# Mutations in a minibinder against a Bacteroidota sorting domain protein

The target is a secretion system C-terminal sorting domain-containing protein from unclassified Bacteroidota.

Target sequence: MSYNITFGINVITTGNENIFTEKQNISVFPNPSVTHTTINFSNPNNERFSLIIFNPIGQVVSKIDGIKNNSIRINTKDLKSGVYFFQLQNQYGIAGNGKFIRE

Starting binder sequence: DEKLDKEVFNFLKKLERLATDKNLSPKEREKLEKEAEKEKREIIEKYPDATFELDGKQKYSVKQVLNRLETFINLSEPEAAFQFFERLSEQ

In silico complex, binder last:
Amino acid sequence: MSYNITFGINVITTGNENIFTEKQNISVFPNPSVTHTTINFSNPNNERFSLIIFNPIGQVVSKIDGIKNNSIRINTKDLKSGVYFFQLQNQYGIAGNGKFIRE
Amino acid sequence: DEKLDKEVFNFLKKLERLATDKNLSPKEREKLEKEAEKEKREIIEKYPDATFELDGKQKYSVKQVLNRLETFINLSEPEAAFQFFERLSEQ
């Protein structure tokens, strides 16, 4: 049984529903990636996101700001073979994260 | 800074417990999660201008470091989280 820690999920102070869980559905395809992969995520409110990709020692290898869509295509051609991690962020903090394999 | 390093390490240990302790009840888990979120915010507020260096090249704010640790743990990579922290402490 897998477990997800939901830290950094933002609380919108609208005073109605809990929206934390809606931002945890992130998919990455293809994975493994050879030249490209696409990260898909929920963005029903058309919020602006930023994406940070980093390697296993924590070095940032790519950053993309101003994402308004619900998907982002990543060119992985210049990444070395291996595991990569990403953080998707909005104005409140981490909205989601994931990993993919290049190759 | 020795105080900052200790506070970040304590946060990392709390994250690790949340990820690995199978004996936490749902209520205990919720409490620990709230404590971790509060601790994260307090560290960021306490050290607004502090930075870490990774391998003498990339500089990260406290917020960036804490977010990175959280991401590693959330993706079931606690070893990577601790290794990342240790490489920062050596700078």
């Amino acid at each position: 049984m897998s477990y997800n820690i939901t830290f950094g999920i933002n609380v919108i102070t609208t005073g109605n529903e809990n929206i934390f869980t809606e931002k945890q559905n992130i998919s990455v395809f293809p994975n493994p990636s050879v030249t490209h992969t696409t990260i898909n995520f929920s963005n029903p409110n058309n919020e602006r996101f930023s994406l940070i990709i980093f390697n296993p020692i924590g070095q940032v290898v790519s950053k993309i700001d101003g994402i308004k869509n619900n998907s982002i295509r990543i060119n992985t051609k210049d990444l070395k073979s291996g595991v990569y991690f990403f953080q998707l962020q909005n104005q409140y903090g981490i909205a989601g994260n994931g990993k993919f394999i290049r190759e | 800074d020795e105080k900052l390093d200790k506070e970040v390490f304590n946060f990392l240990k709390k994250l690790e417990r949340l990820a690995t302790d199978k004996n936490l009840s749902p209520k205990e888990r919720e409490k620990l999660e709230k404590e971790a979120e509060k601790e994260k915010r307090e560290i960021i507020e306490k050290y607004p201008d502090a930075t870490f260096e990774l391998d003498g090249k990339q500089k990260y704010s406290v917020k960036q470091v804490l977010n990175r640790l959280e991401t590693f743990i959330n993706l079931s990579e606690p070893e990577a989280a601790f290794q990342f922290f240790e490489r920062l402490s050596e700078q």

All structures here are predictions, and every effect on binding is judged from a model's assessment of the interface, not from measurement.

## Y60Q/L75S

The parent, meaning the best design so far, is initially the starting binder. Its Tyr60, on strand 2, rests against target Val60 and hydrogen bonds to that residue's backbone. Its Leu75, on helix 3, touches target Phe85, Asn97 and Gly98 and makes a backbone hydrogen bond to Lys99.

Predicted affinity decreases, and the variant cannot be placed reliably on the target. Both mutations trade nonpolar surface for a smaller polar group, so either could be responsible.

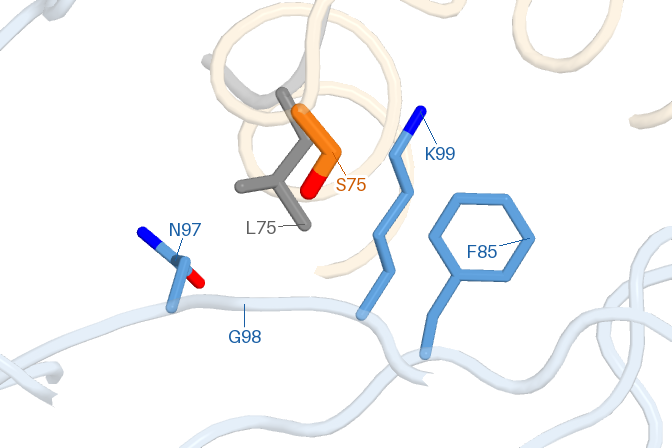
L75S beside target Phe85, Asn97, Gly98 and Lys99; close-ups show the old side chain in gray, the new one in orange and target residues in blue. Here and below, any dashes link polar atoms that lie close in one sampled model; some don't hold up in repeat predictions, and the text doesn't count them.

## A19R/F84Q

Binder Ala19, on helix 1, grazes target Tyr3 and Ile5, while Phe84, on helix 4, lies against target Gly58.

The calculation strongly disfavors the pair and finds no dependable binding mode. Glycine leaves backbone exposed for a flat ring to cover, which glutamine may do poorly, but the long, charged arginine could also be at fault.

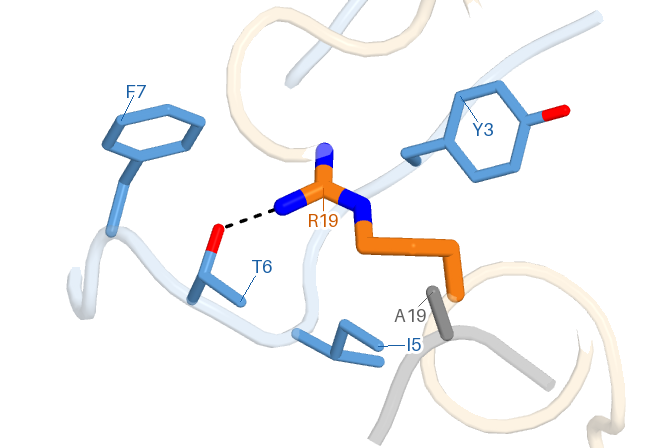
A19R with target Tyr3, Ile5, Thr6 and Phe7.

## L32V

Leu32, on binder helix 2, has no consistent contact with the target.

Predicted affinity is essentially unchanged, and the parent stays. Val32 is no more involved than the leucine, which probably explains the tolerance. A hydrogen bond appears between binder Arg68 and target Gln87, without evident benefit.

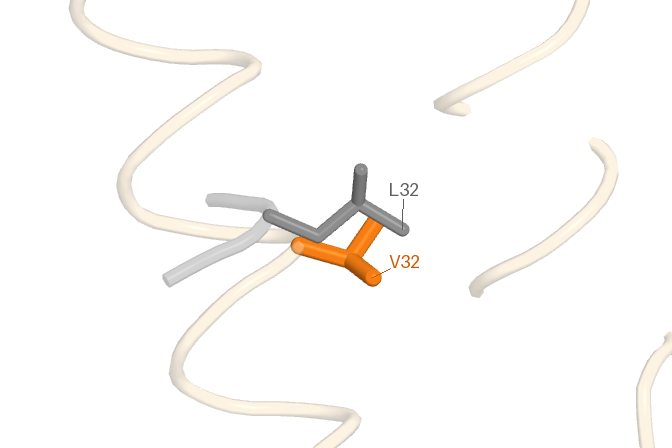
L32V, with no target residue near enough to draw.

## L18I/A19V

Both positions are on binder helix 1. Leu18 brushes target Tyr3, Ile5 and Phe7, and Ala19 brushes the first two.

The variant performs on a par with the parent in silico and is not kept. Neither new residue maintains a target contact, suggesting that these glancing interactions contribute little.

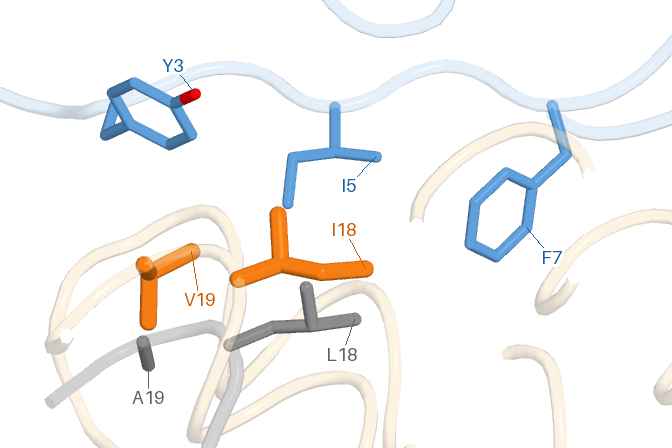
L18I and A19V with target Tyr3, Ile5 and Phe7.

## F72Y/L75I

Binder Phe72, on helix 3, sits among target Phe54, Pro56, Gly58 and Phe85. Leu75 shares Phe85 and extends to Asn97 and Gly98.

Although both mutations look conservative, predicted affinity decreases sharply and the placement becomes uncertain. Tyrosine may push a hydroxyl into a nonpolar site, and isoleucine branches closer to the helix backbone than leucine does. Their effects cannot be separated here.

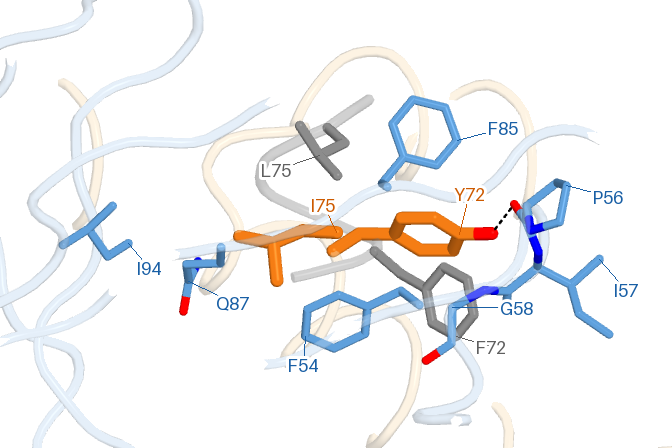
F72Y and L75I with target Phe54, Pro56, Ile57, Gly58, Phe85, Gln87 and Ile94.

## A19M/K40I

Binder Ala19 lies at the fringe of target Tyr3 and Ile5. Lys40, on helix 2, just reaches target Ile94.

This variant underperforms in silico, with no trustworthy bound structure. Such faint original contacts do not explain the loss, but extra nonpolar bulk at the rim evidently does not guarantee a gain.

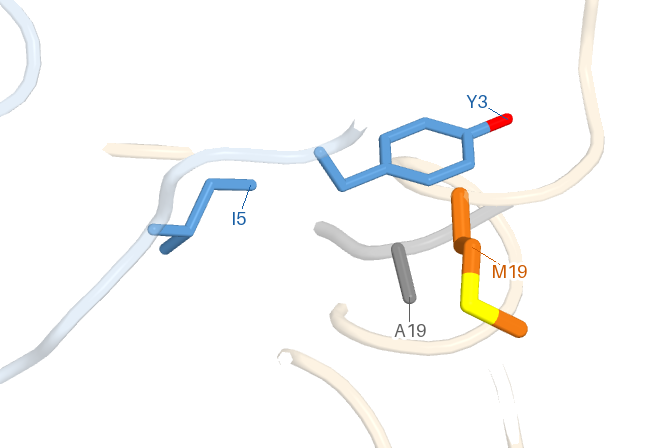
A19M with target Tyr3 and Ile5.

## L15M/F72L

Leu15, on binder helix 1, contacts target Phe7, and binder Phe72 occupies the patch formed by target Phe54, Pro56, Gly58 and Phe85.

The pair is disfavored by the calculation, which leaves the docking unresolved. Leucine is still hydrophobic but may not cover that patch as a broad ring does. The more flexible Met15 could also contribute.

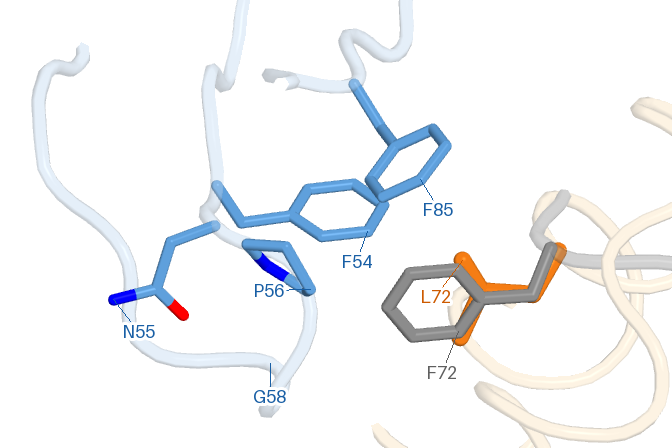
F72L with target Phe54, Asn55, Pro56, Gly58 and Phe85.

## N74S/S76G

Asn74, on binder helix 3, leans on target Ile5 and hydrogen bonds to its backbone. Ser76, in the following loop, makes no lasting target contact.

Predicted affinity increases, and this variant becomes the parent. Ser74 only skims target Asn4, Ile5 and Asn97, and Gly76 stays clear of the target, so added contacts at these positions do not account for the gain. A smaller side chain or a more pliable turn may let the end of the helix settle better.

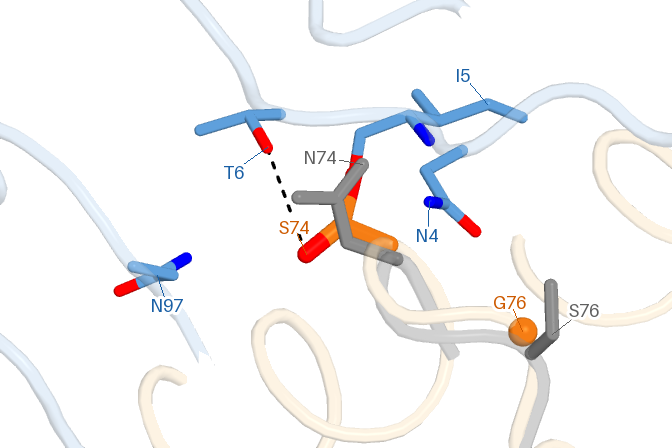
N74S and S76G with target Asn4, Ile5, Thr6 and Asn97.

## K40L/L75V

In the new parent, binder Lys40 still grazes target Ile94, and Leu75 rests on target Asn97 and Gly98.

The variant falls far behind in silico and lacks a convincing bound arrangement. Valine may be too short or too closely branched to sit as leucine does. However, an earlier variant with a hydrophobic residue at binder position 40 also underperforms, so Leu40 remains a suspect.

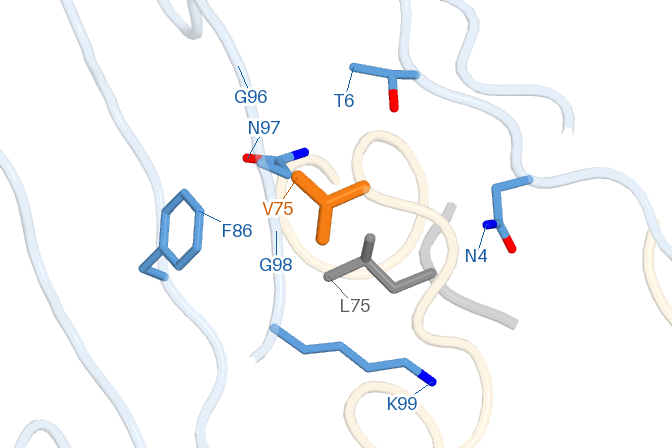
L75V, with the variant overlaid on the parent's pose, near target Asn4, Thr6, Phe86, Gly96, Asn97, Gly98 and Lys99.

## S61N

Ser61, on binder strand 2, does not regularly touch the target.

The calculation shows no real preference, so the parent is retained. Asn61 also stays out of the interface. Binder Tyr60 gains a hydrogen bond to the backbone of target Gly58, and binder Thr71 gains packing against target Gln87, but neither brings a predicted advantage.

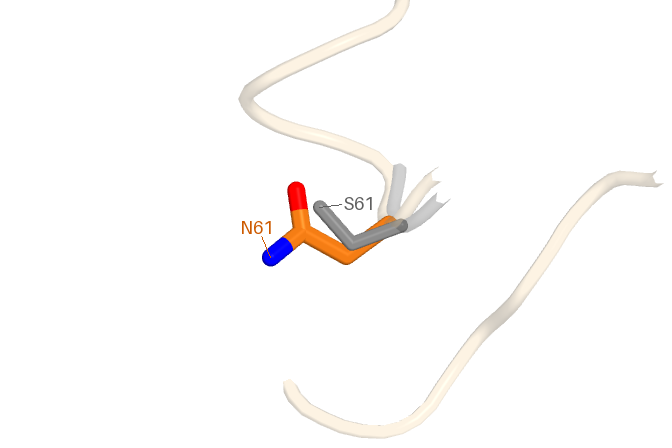
S61N, with no target residue within drawing range.

## A36I/Y60H

Binder Ala36, on helix 2, touches target Phe7. Binder Tyr60 contacts target Val60 and hydrogen bonds to its backbone.

Predicted affinity holds level, and the mutations are not adopted. Ile36 keeps the Phe7 contact, whereas His60 only brushes target Gly58 and Val60. Binder Gln58 now lies against Val60, and the hydrogen bond to target Gln87 passes from binder Thr71 to Arg68. These exchanges may offset one another, and the tyrosine appears replaceable in this setting.

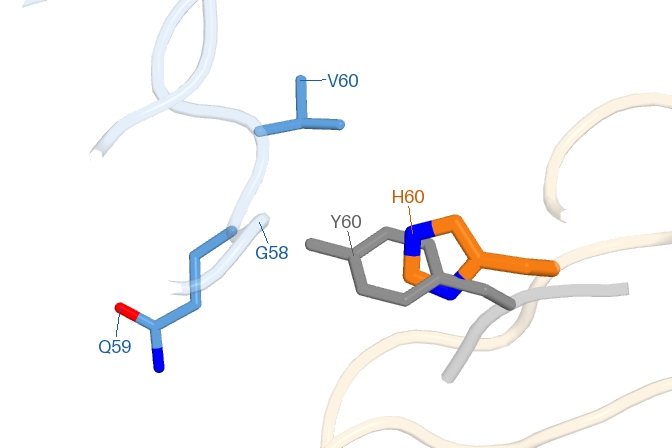
Y60H with target Gly58, Gln59 and Val60.

## E70D/F72L

Glu70, on binder helix 3, lies against target Phe7 and hydrogen bonds to its backbone. Binder Phe72 covers target Phe54, Pro56, Gly58 and Phe85.

A large decrease in predicted affinity follows, and no well-defined complex emerges. Both side chains shrink, so aspartate may fall short of Phe7 while leucine underfills the aromatic patch. Both variants containing F72L underperform, which implicates that mutation without isolating it.

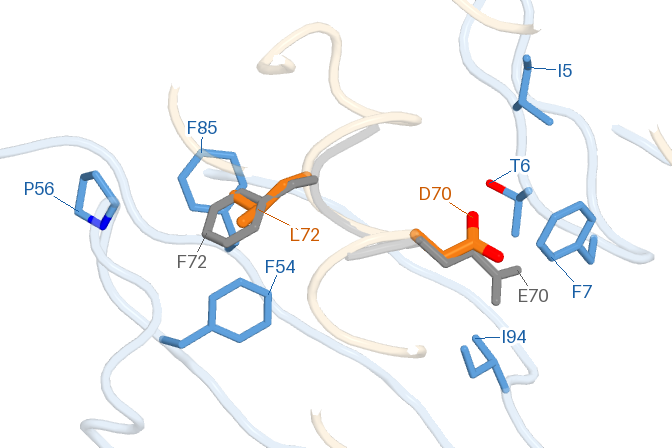
E70D and F72L, with the variant overlaid on the parent's pose, near target Ile5, Thr6, Phe7, Phe54, Pro56, Phe85 and Ile94.

## E37T/L54N

Binder Glu37, on helix 2, contacts target Phe7, and Leu54, on strand 1, lies across target Gly58 and Gln59.

The variant underperforms the parent in silico. Thr37 loses Phe7, as do binder Phe11 and Ala36. Asn54 trades its packing for a hydrogen bond to the backbone of target Ile57, and binder Tyr60 moves its hydrogen bond from the target's Val60 backbone to that of Gly58. The new polar contacts probably fail to repay the lost packing.

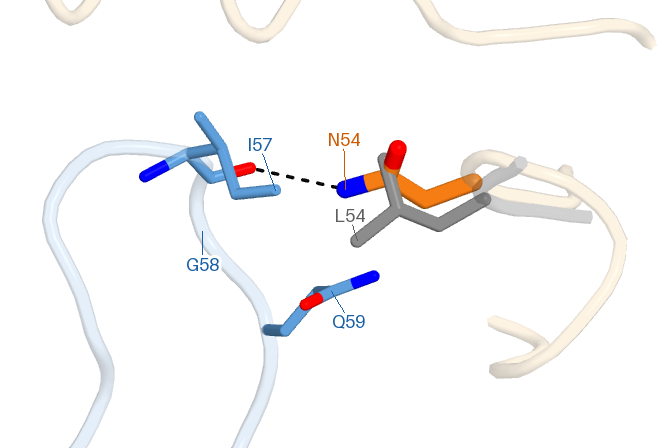
L54N with target Ile57, Gly58 and Gln59.

## E70Q/A80H

Binder Glu70 touches target Phe7 and bonds to its backbone, while Ala80, on helix 4, only just reaches target Pro56.

The calculation favors this pair, and both mutations pass into the parent. Gln70 gives up the hydrogen bond but lies against target Phe7 and Ile94, and His80 makes fuller contact with Pro56. Binder Phe11 loses its Phe7 contact. The gain could come from removing a charge beside nonpolar residues while keeping the side chain's length, from setting a ring against proline, or from both.

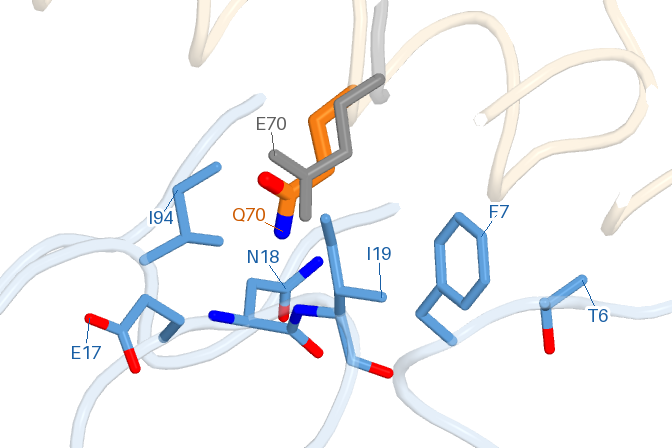
E70Q with target Thr6, Phe7, Glu17, Asn18, Ile19 and Ile94.

## R41N

Arg41, on binder helix 2, has no persistent partner on the target.

Predicted affinity stays about the same, and the parent is unchanged. The binder shifts its pose, but Asn41 likewise finds no partner, so the charge here seems to matter little.

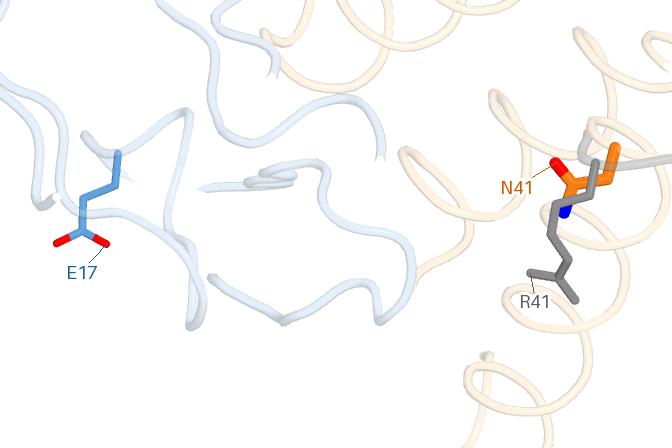
R41N with target Glu17.

## R68I

Arg68, on binder helix 3, lies against target Phe54 and hydrogen bonds to the backbone of Gly58. Its own backbone bonds to target Gln87.

Predicted affinity increases substantially with this single mutation, which is carried forward. Ile68 contacts both Ile52 and Phe54 of the target, and the binder repositions. Binder Tyr60 leaves target Val60 and bonds to the Gly58 backbone, binder Gln58 settles against Val60, and the backbone of binder Asn67 takes over the bond to Gln87. A branched hydrocarbon likely suits this nonpolar strand surface better than arginine, whose charge is costly to bury, and neighboring residues replace the lost hydrogen bonds.

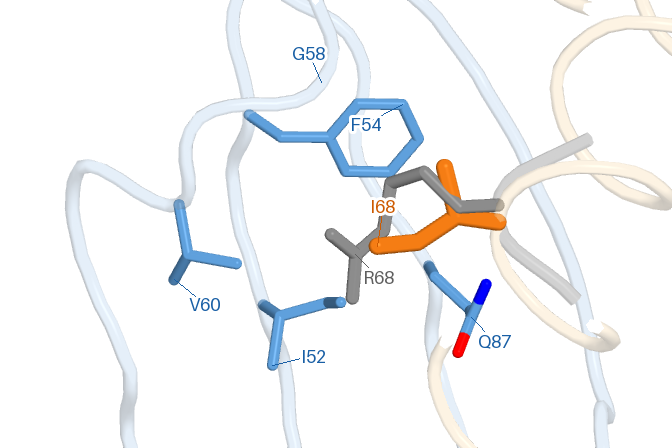
R68I with target Ile52, Phe54, Gly58, Val60 and Gln87.

## Q58W/L75Y

Gln58, on binder strand 2, touches target Gln59 and Val60 and hydrogen bonds to the Val60 backbone. Binder Leu75 rests on target Asn97 and Gly98.

The variant is heavily disfavored by the calculation. Trp58 preserves the glutamine's contacts, while Tyr75 adds target Phe85, Lys99 and a hydrogen bond to the Asn97 backbone. The pose moves, bringing binder Phe11 and Glu37 against target Phe20. The longer contact list does not explain the loss, though a bulky ring may be displacing the binder from a better fit.

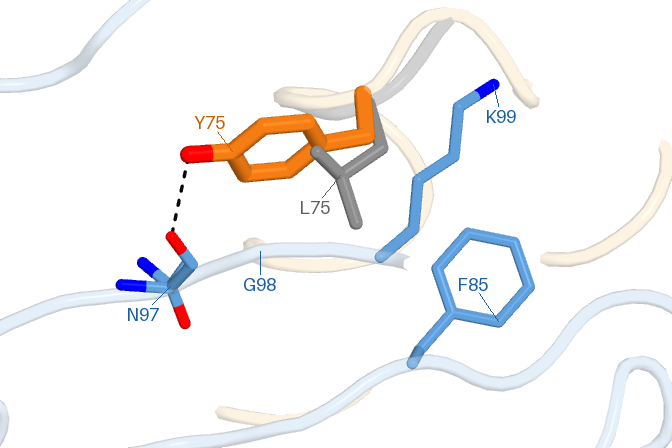
L75Y, with the parent binder overlaid on the new pose, near target Phe85, Asn97, Gly98 and Lys99.

## L75Y

Here binder Leu75, lying on target Asn97 and Gly98, is the only residue changed.

Predicted affinity again decreases steeply, so L75Y is sufficient for a large loss without Q58W. Tyr75 touches target Phe85, Asn97, Gly98 and Lys99 and bonds to the Asn97 backbone, yet these contacts bring no net benefit. As variants with serine, isoleucine or valine here also underperform, the site may select for leucine's particular size and shape.

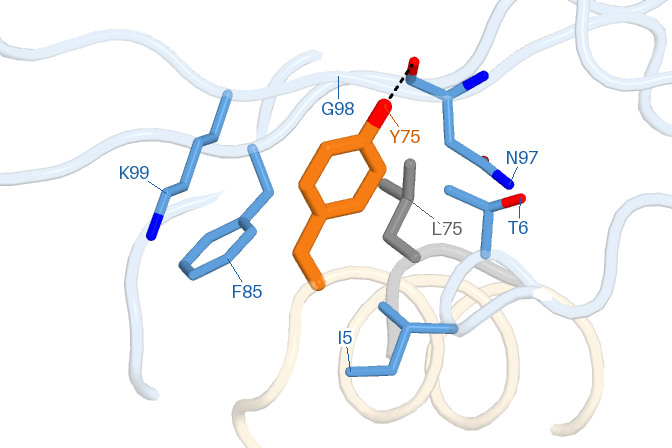
L75Y with target Ile5, Thr6, Phe85, Asn97, Gly98 and Lys99.

## I68A/F84A

Binder Ile68 contacts target Ile52 and Phe54, and binder Phe84 covers target Gly58.

The double alanine variant underperforms by a wide margin in silico, and its position on the target is unclear. Cutting both side chains to methyl groups probably strips away important hydrophobic packing, though the share due to each is unknown.

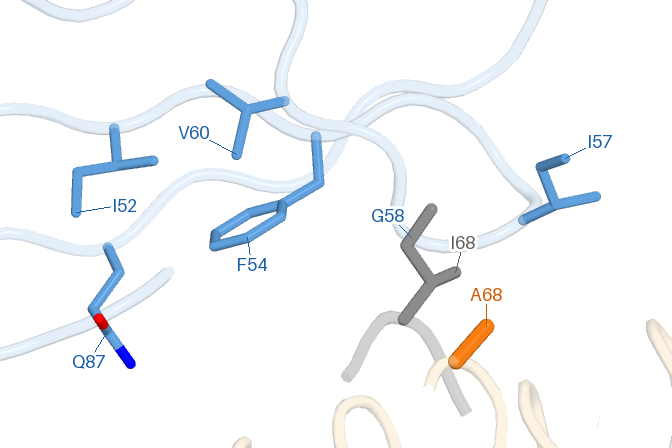
I68A with target Ile52, Phe54, Ile57, Gly58, Val60 and Gln87.

## What the predictions favor against this target

The best design overall carries R68I/E70Q/N74S/S76G/A80H. It far outperforms the starting binder in silico, and its interface is predicted with confidence.

Final binder sequence: DEKLDKEVFNFLKKLERLATDKNLSPKEREKLEKEAEKEKREIIEKYPDATFELDGKQKYSVKQVLNILQTFISLGEPEHAFQFFERLSEQ

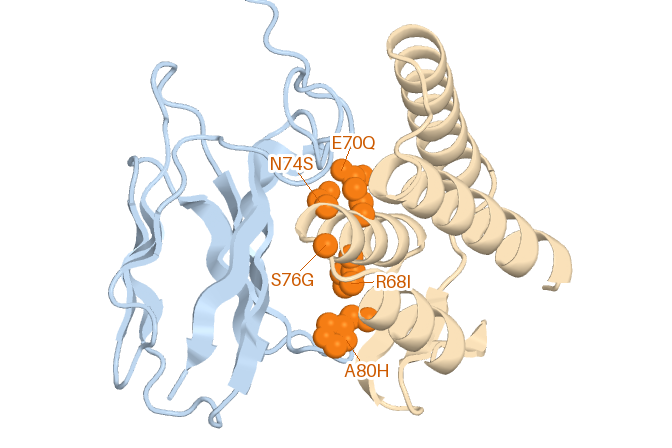
The final complex, with the target in pale blue, the binder in pale orange and side chains that differ from the start as orange spheres.

The predictions favor hydrophobic coverage of target Ile52, Phe54, Pro56, Gly58 and Phe85, with binder helix 3 at the center. The clearest preferences, each supported by a single mutation, are isoleucine over arginine at binder position 68 and leucine over tyrosine at 75, opposite target Asn97 and Gly98. Phenylalanines at binder positions 72 and 84 also look worth keeping, although the evidence comes only from paired mutations.

Around this center, the calculation favors neutral Gln70 together with His80, which in the final model touch target Ile9 and Ile94, and Pro56 and Phe85, respectively. It also favors the small pair Ser74 and Gly76. Binder Leu15 and Leu18 meet target Phe20, Glu37 meets Phe7, and Leu54 meets Gln59.

Polar contacts complete the modelled interface. Binder Gln58 and Tyr60 bond to the target backbone at Val60 and Gly58, Thr71 bonds to target Gln87 and Asn97, and Glu77 forms a salt bridge with target Lys99. Thr71 and Glu77 are never mutated, so their importance is untested.

The predictions argue against placing charge on the nonpolar patch, shrinking the side chains that cover it, or trading packing for a hydrogen bond. Even conservative swaps at binder positions 72 and 75 appear risky, while the changes tried at the noncontacting positions 32, 41 and 61 offer no computed gain.